The target was a MazF family transcriptional regulator from Kocuria sp. WN036.

Target sequence: MGGLRLPAEFVRGAVFLADLGGGKRPWIVVSNNHRNRSLDNVAAVKVTTTAKYTSLATVVTLPEGECISGYVRCDSLTMIYKDEFDRHLGGLGRQTMAEVAEGLKAALSLS

Starting antibody Fv, numbered sequentially along each chain: VH: EVQLQESGPSLVKPSQTLSLTCSVTGDSVTDDSWSWIRKFPGNKLEYMGYIFFEGRISYHPSLKSRISITRDTSKNQYYLQLNSVTTEDTATYYCASNEDDVWGAGTTVTVSS VL: DIVLTQSPATLSVTPGDSVSLSCRASQSVYNFLHWYQQKSHESPRLLIKYAKYLESGIPSRFSGSGSGTDFTLSINSVETEDFGMYFCQQTFGFPPTFGGGTKLEIK

All structures and binding effects described here came from computation rather than measurement.

The first candidate carried VH N98L, in CDR-H3, where the asparagine had no consistent contact with the target. It ranked far worse than the starting design and could not be placed reliably. Asn98 may have supported the loop's shape, though the contacts did not explain the loss.

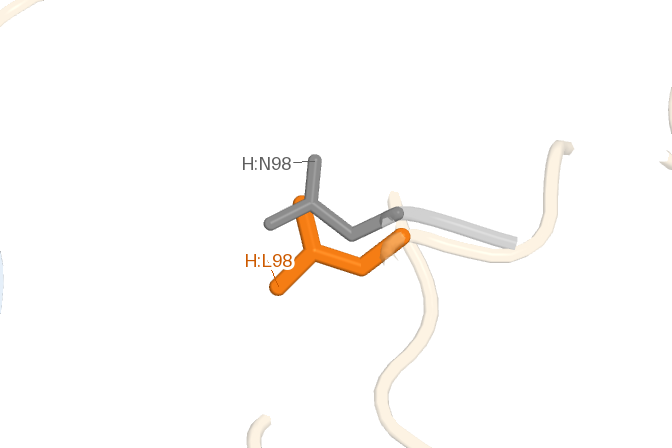
VH N98L on the earlier pose, with no target residue near enough to draw (in close-ups, old side chains are gray, new ones orange and target residues blue). Each close-up shows one of several predicted models, with close polar atoms joined by dashes; the text follows the consensus of the predictions, so the two can differ.

The next combined VH D32G, R56I and E99Q. Asp32 grazed the target's Arg87, and Glu99 formed a salt bridge with it. Arg56, in CDR-H2, lay against target Pro26, Thr49 and Ile68 and hydrogen-bonded to the Val47 and Ser69 backbones. The ranking hardly moved, so the starting design stayed. Ile56 kept only Thr49 and Gln99 merely rested on Arg87, but a new salt bridge from VH Glu54 to target Arg25 may have compensated.

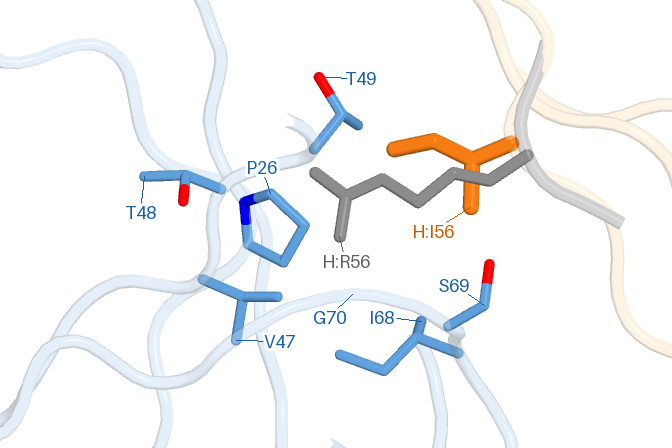
VH R56I near target Pro26, Val47, Thr49, Ile68 and Ser69.

VL Y30R, N31W and Y53V addressed the target's Pro7–Val11 loop. Tyr30 covered Glu9 and Val11, Asn31 hydrogen-bonded to the Pro7 and Glu9 backbones, and Tyr53 touched Pro7. This candidate was far inferior by the score, with no dependable binding mode. Tryptophan probably could not replace asparagine's backbone bonds, although any of the three mutations could have been responsible.

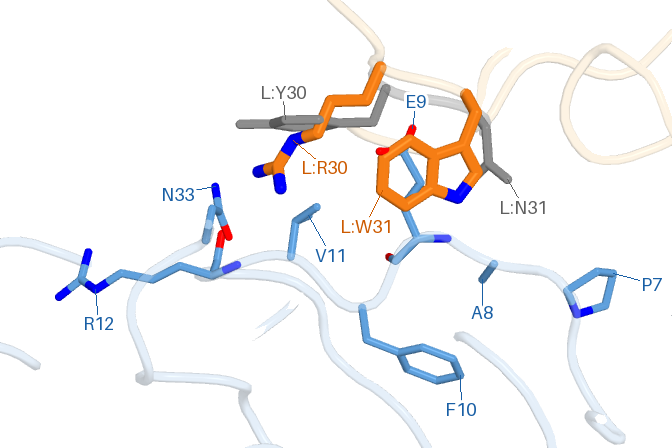
VL N31W and Y30R on the earlier pose, beside target Pro7 through Arg12.

VH F52W and I57F were paired with VL T91I. Phe52 sat against target Ile68 and Leu89, while Ile57 skimmed Ser69 and Thr91 skimmed His88 and Gly90. The result scored far below the start, and its position on the target was uncertain. The larger side chains may have crowded the interface.

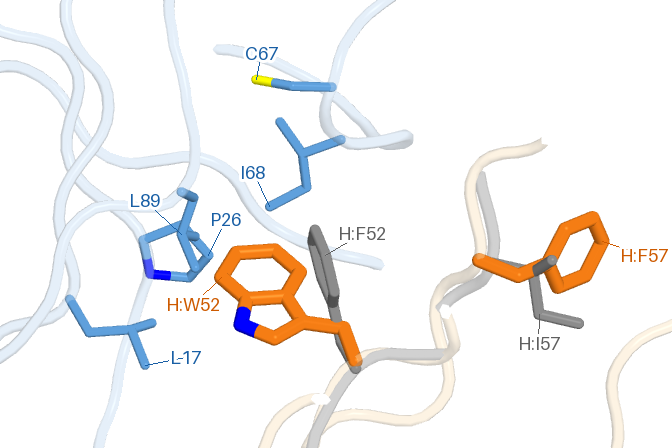
VH F52W and I57F on the earlier pose, near target Leu17, Pro26, Ile68 and Leu89.

Next came VH S58A with VL F32Y and P96F. Ser58 hydrogen-bonded to the target's Glu66 and Cys67 backbones, Phe32 contacted Ala8, Glu9, Phe16 and His88, and Pro96 in CDR-L3 had no lasting contact. The set was predicted to stabilize the complex and became the best design so far. Ala58 gave up the serine's bonds, Tyr32 bonded to the Glu9 backbone, and Phe96 reached Cys67 and Gly90. That added nonpolar contact plausibly helped, though no mutation was tested alone.

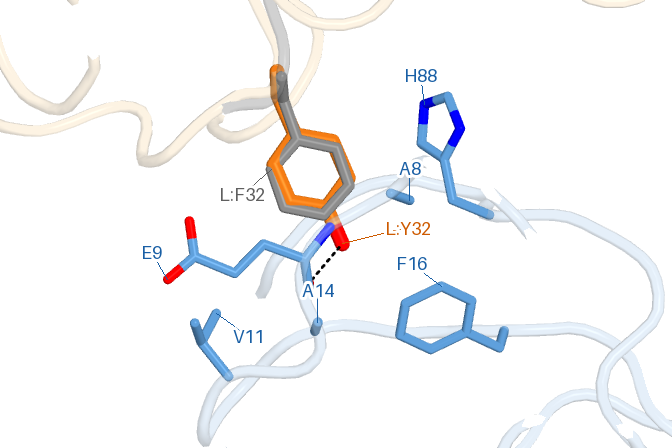
VL F32Y among target Ala8, Glu9, Phe16 and His88.

On that background, VH F53K was tried with VL Y50M and T91Q. Phe53 leaned on target Leu17 and Lys24, Tyr50 covered Pro7 and Ala8, and both Tyr50 and Thr91 hydrogen-bonded to His88. The candidate ranked much worse, and no trustworthy pose emerged. Losing two rings and putting a positive charge near Lys24 were possible causes.

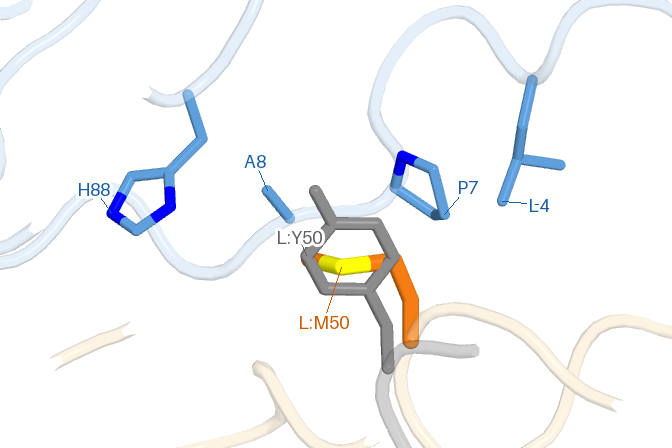
VL Y50M near target Leu4, Pro7, Ala8 and His88.

Another candidate joined VH R56M to VL Y53M and G93L. Arg56 now contacted target Thr49, Ile68 and the Ser69 backbone, Tyr53 rested on Pro7, and Gly93 brushed Gly91. It scored above the best design so far, and all three mutations were carried forward. Met56 lay on Pro26 and Thr49, Met53 retained Pro7, and Leu93 reached target Leu92. Together they probably buried more nonpolar surface.

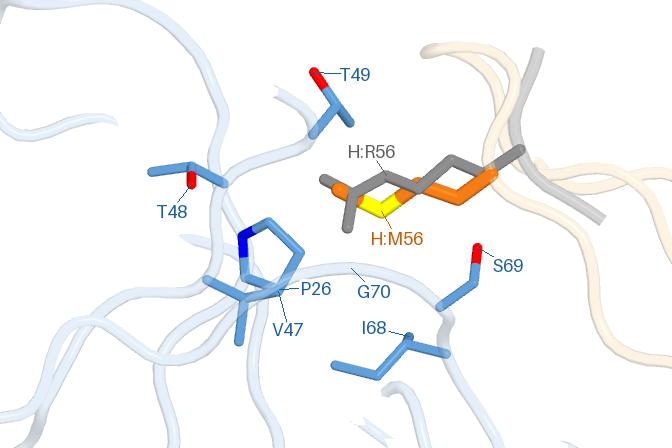
VH R56M near target Pro26, Thr49, Ile68 and Ser69.

VH I57K replaced a CDR-H2 residue whose backbone hydrogen-bonded to target Ser69. The score was essentially unchanged, and isoleucine stayed. Lys57 only grazed Ser69, suggesting that this side chain mattered little.

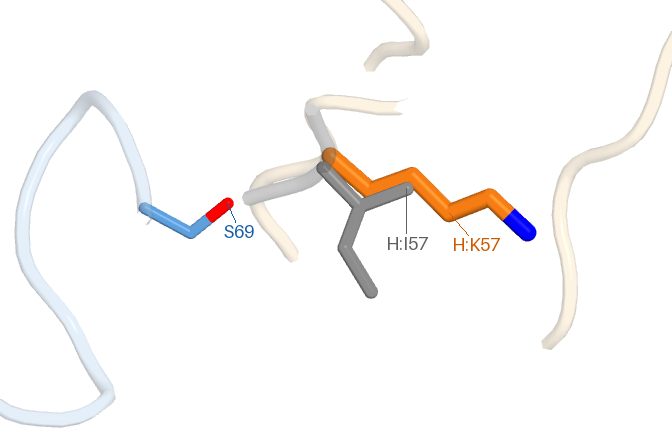
VH I57K beside target Ser69.

VL T91W altered a CDR-L3 residue whose backbone bonded to target His88. It ranked level with the best design so far and was not adopted. Trp91 only brushed His88 and Gly90, so its ring apparently found nothing useful to fill.

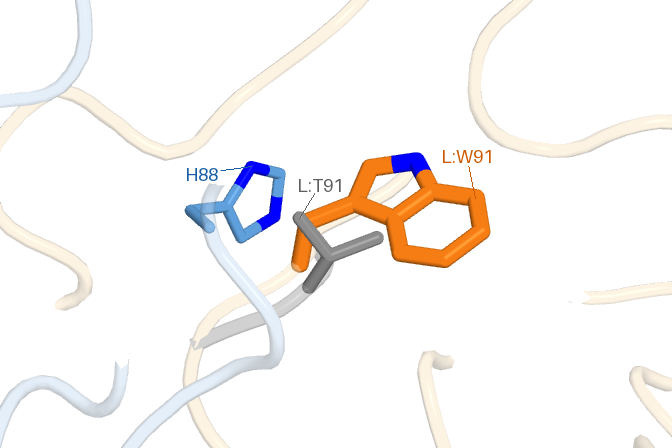
VL T91W beside target His88.

VH D32V and F52Y were combined with VL Y50N. Asp32 by then had a salt bridge to target Arg87, Phe52 touched Leu17, Pro26 and Leu89, and Tyr50 covered Pro7 and Ala8 while bonding to His88. This combination was inferior by the score. Val32 met Arg87 without a charge, Tyr52 kept only Leu89, and Asn50 lost the His88 bond. Each loss could have contributed.

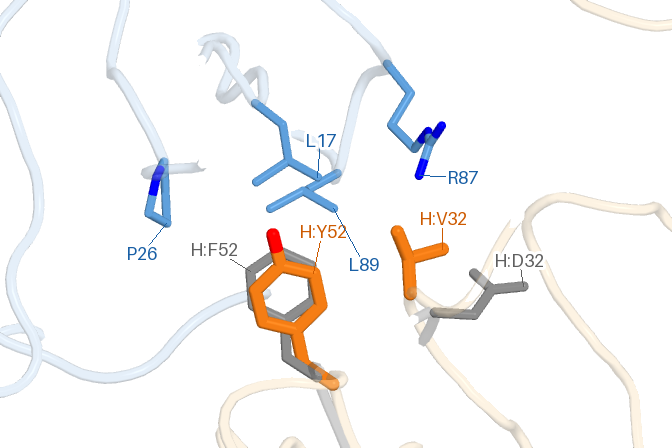
VH F52Y and D32V with target Leu17, Pro26, Arg87 and Leu89.

VL Y32F removed the hydroxyl from a CDR-L1 ring that contacted target Ala8 and His88 and bonded to the Glu9 backbone. The ranking held steady, and tyrosine remained. Phe32 kept both ring contacts, so the hydrogen bond seemed dispensable, and the earlier gain more likely came from VH S58A or VL P96F.

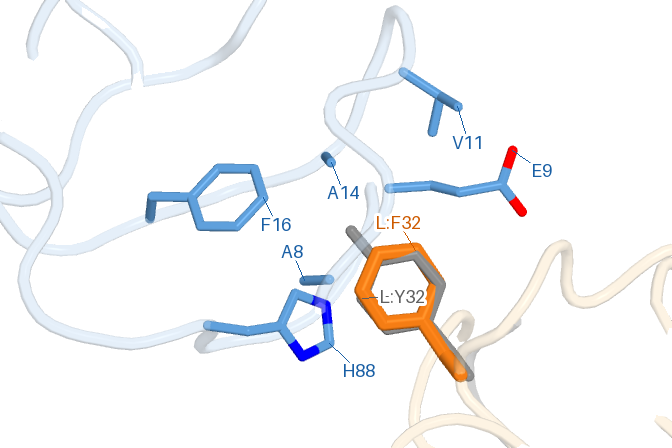
VL Y32F among target Ala8, Glu9, Phe16 and His88.

VH F53Y and E99Q were tested with VL Y30Q. Phe53 touched target Leu17 and Lys24, Glu99 lay against Arg87, and Tyr30 covered Glu9 and Val11. The candidate scored far below the best design so far. Tyr53 lost Leu17, Gln30 lost Glu9, and VL Phe92 no longer pressed on Gly91, while Gln99 still met Arg87. Since E99Q had appeared in a neutral candidate, the aromatic positions were the likelier cause.

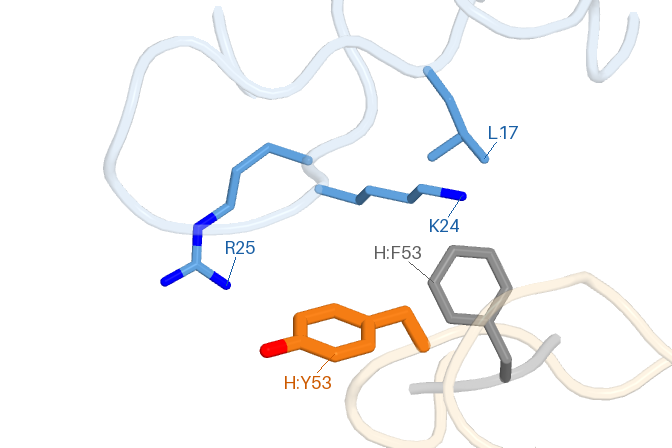
VH F53Y near target Leu17, Lys24 and Arg25.

Then came VH S33D and N98Q with VL N31Y. Ser33 hydrogen-bonded to target Arg87, Asn98 grazed it, and Asn31 bonded to the Pro7 and Glu9 backbones. These mutations were predicted to destabilize the complex. Asp33 formed a salt bridge with Arg87 and Gln98 reached Gly2, but Tyr31 merely rested on Glu9. The lost backbone bonds, along with lost CDR-H2 contacts to Pro26 and Cys67, may have outweighed the additions.

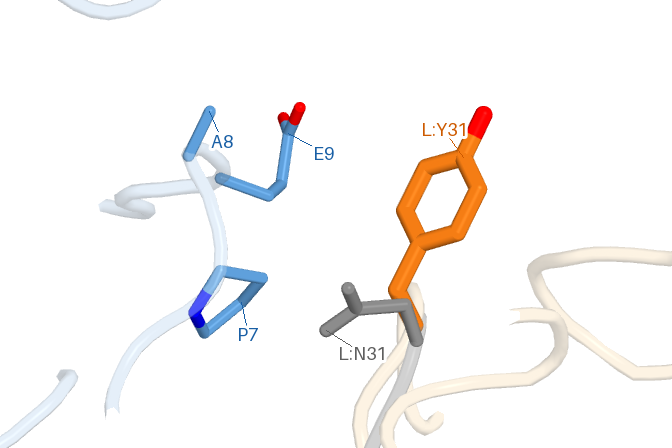
VL N31Y beside target Pro7, Ala8 and Glu9.

VH Y50I replaced the CDR-H2 tyrosine that hydrogen-bonded to the target's Cys67 backbone. It ranked worse. Ile50 made no persistent contact, VH Phe52 lost Leu17, and VH Glu99 lost its packing against Arg87. Tyrosine's reach and hydroxyl probably helped seat VH on the target.

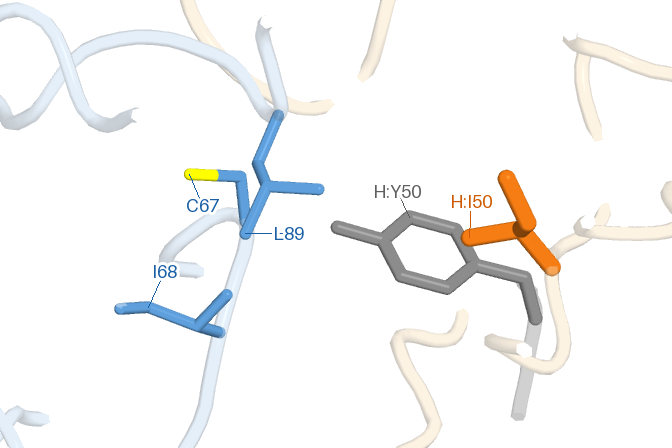
VH Y50I near target Cys67, Ile68 and Leu89.

VH F52L changed the ring lying on target Leu17, Pro26 and Leu89. This candidate was superior by the score and became the best design so far. Leu52 kept both leucine contacts and gave up Pro26. A smaller aliphatic side chain likely fitted this nonpolar patch more comfortably, consistent with the poorer candidates containing tryptophan or tyrosine here.

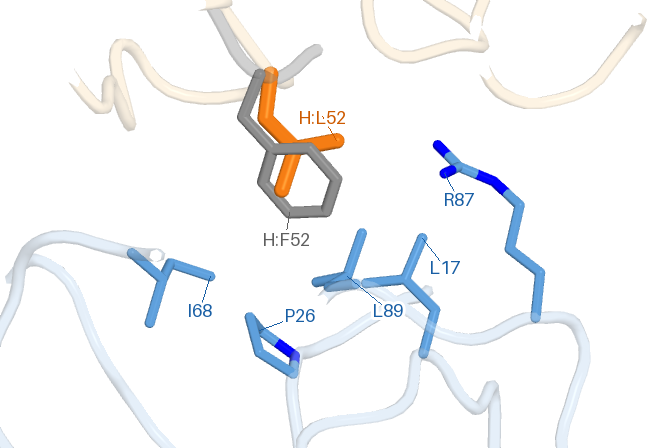
VH F52L among target Leu17, Pro26, Ile68 and Leu89.

VH E99D was combined with VL Y30H and Y32Q. Glu99 lay along target Arg87 in a salt bridge, Tyr30 covered Glu9 and Val11, and Tyr32 contacted Ala8, His88 and the Glu9 backbone. The mutations were predicted to destabilize the complex greatly. Asp99 kept the salt bridge without the packing, His30 held only Val11, and Gln32 only His88, now through a hydrogen bond as well. Polar replacements apparently covered the target's loop less well than the tyrosines.

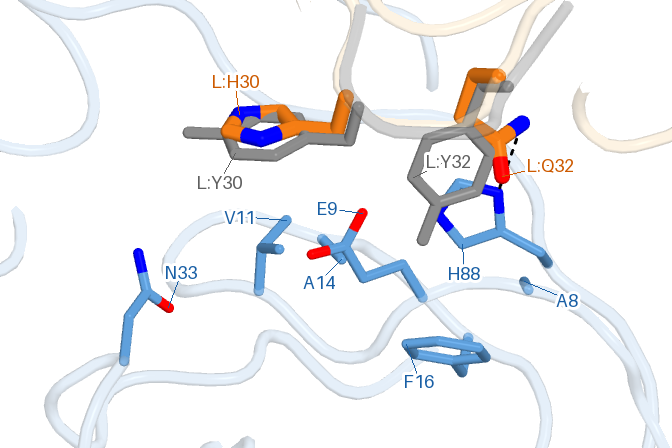
VL Y32Q and Y30H near target Ala8, Glu9, Val11 and His88.

VH E99S was tried with VL Y50R and F92Y. Glu99 paired with target Arg87, Tyr50 rested on Pro7 and Ala8, and Phe92 contacted Val11, Ala14 and Gly91. The candidate ranked far worse. Ser99 lost the salt bridge, Arg50 bonded to the Leu6 backbone but approached the like-charged Arg5, and Tyr92 retained only the backbone bond to Gly91. Repulsion and lost packing probably both contributed.

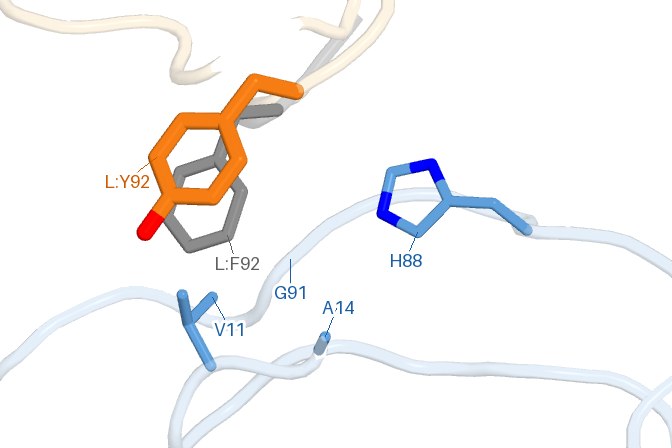
VL F92Y near target Val11, Ala14, His88 and Gly91.

The best design overall carried VH F52L, R56M and S58A with VL F32Y, Y53M, G93L and P96F. It ranked far better than the start, with a confidently predicted interface.

Final sequence: VH: EVQLQESGPSLVKPSQTLSLTCSVTGDSVTDDSWSWIRKFPGNKLEYMGYILFEGMIAYHPSLKSRISITRDTSKNQYYLQLNSVTTEDTATYYCASNEDDVWGAGTTVTVSS VL: DIVLTQSPATLSVTPGDSVSLSCRASQSVYNYLHWYQQKSHESPRLLIKYAKMLESGIPSRFSGSGSGTDFTLSINSVETEDFGMYFCQQTFLFPFTFGGGTKLEIK

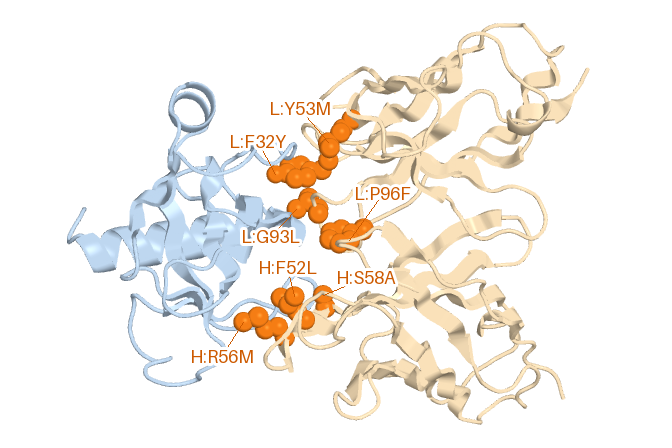
The final complex, with the target pale blue, the binder pale orange and side chains differing from the start as orange spheres.

The predictions favored nonpolar side chains of suitable size across much of this target. In VH, that meant Leu52 on target Leu17 and Leu89, Phe53 on Leu17, Lys24 and Pro26, and Met56 on Pro26, Thr49 and Ile68. In VL, Phe92, Leu93 and Phe96 covered target Gly90 through Leu92, while Tyr30, Tyr50 and a tyrosine or phenylalanine at 32 covered the Pro7–Val11 loop.

The favored polar contacts were VH Tyr50 to the target's Cys67 backbone, VL Asn31 to its Pro7 and Glu9 backbones, and VH Asp32, Ser33 and Glu99 around its Arg87. VH 57 and VL 91 each tolerated a substitution without gain. The predictions argued against VH Y50I and N98L and, less certainly because the mutations came in groups, against larger rings at VH 52, bulk at VL 31, replacing the CDR-L1 tyrosines with nonaromatic or more polar residues, and positive charges near target Arg5 or Lys24.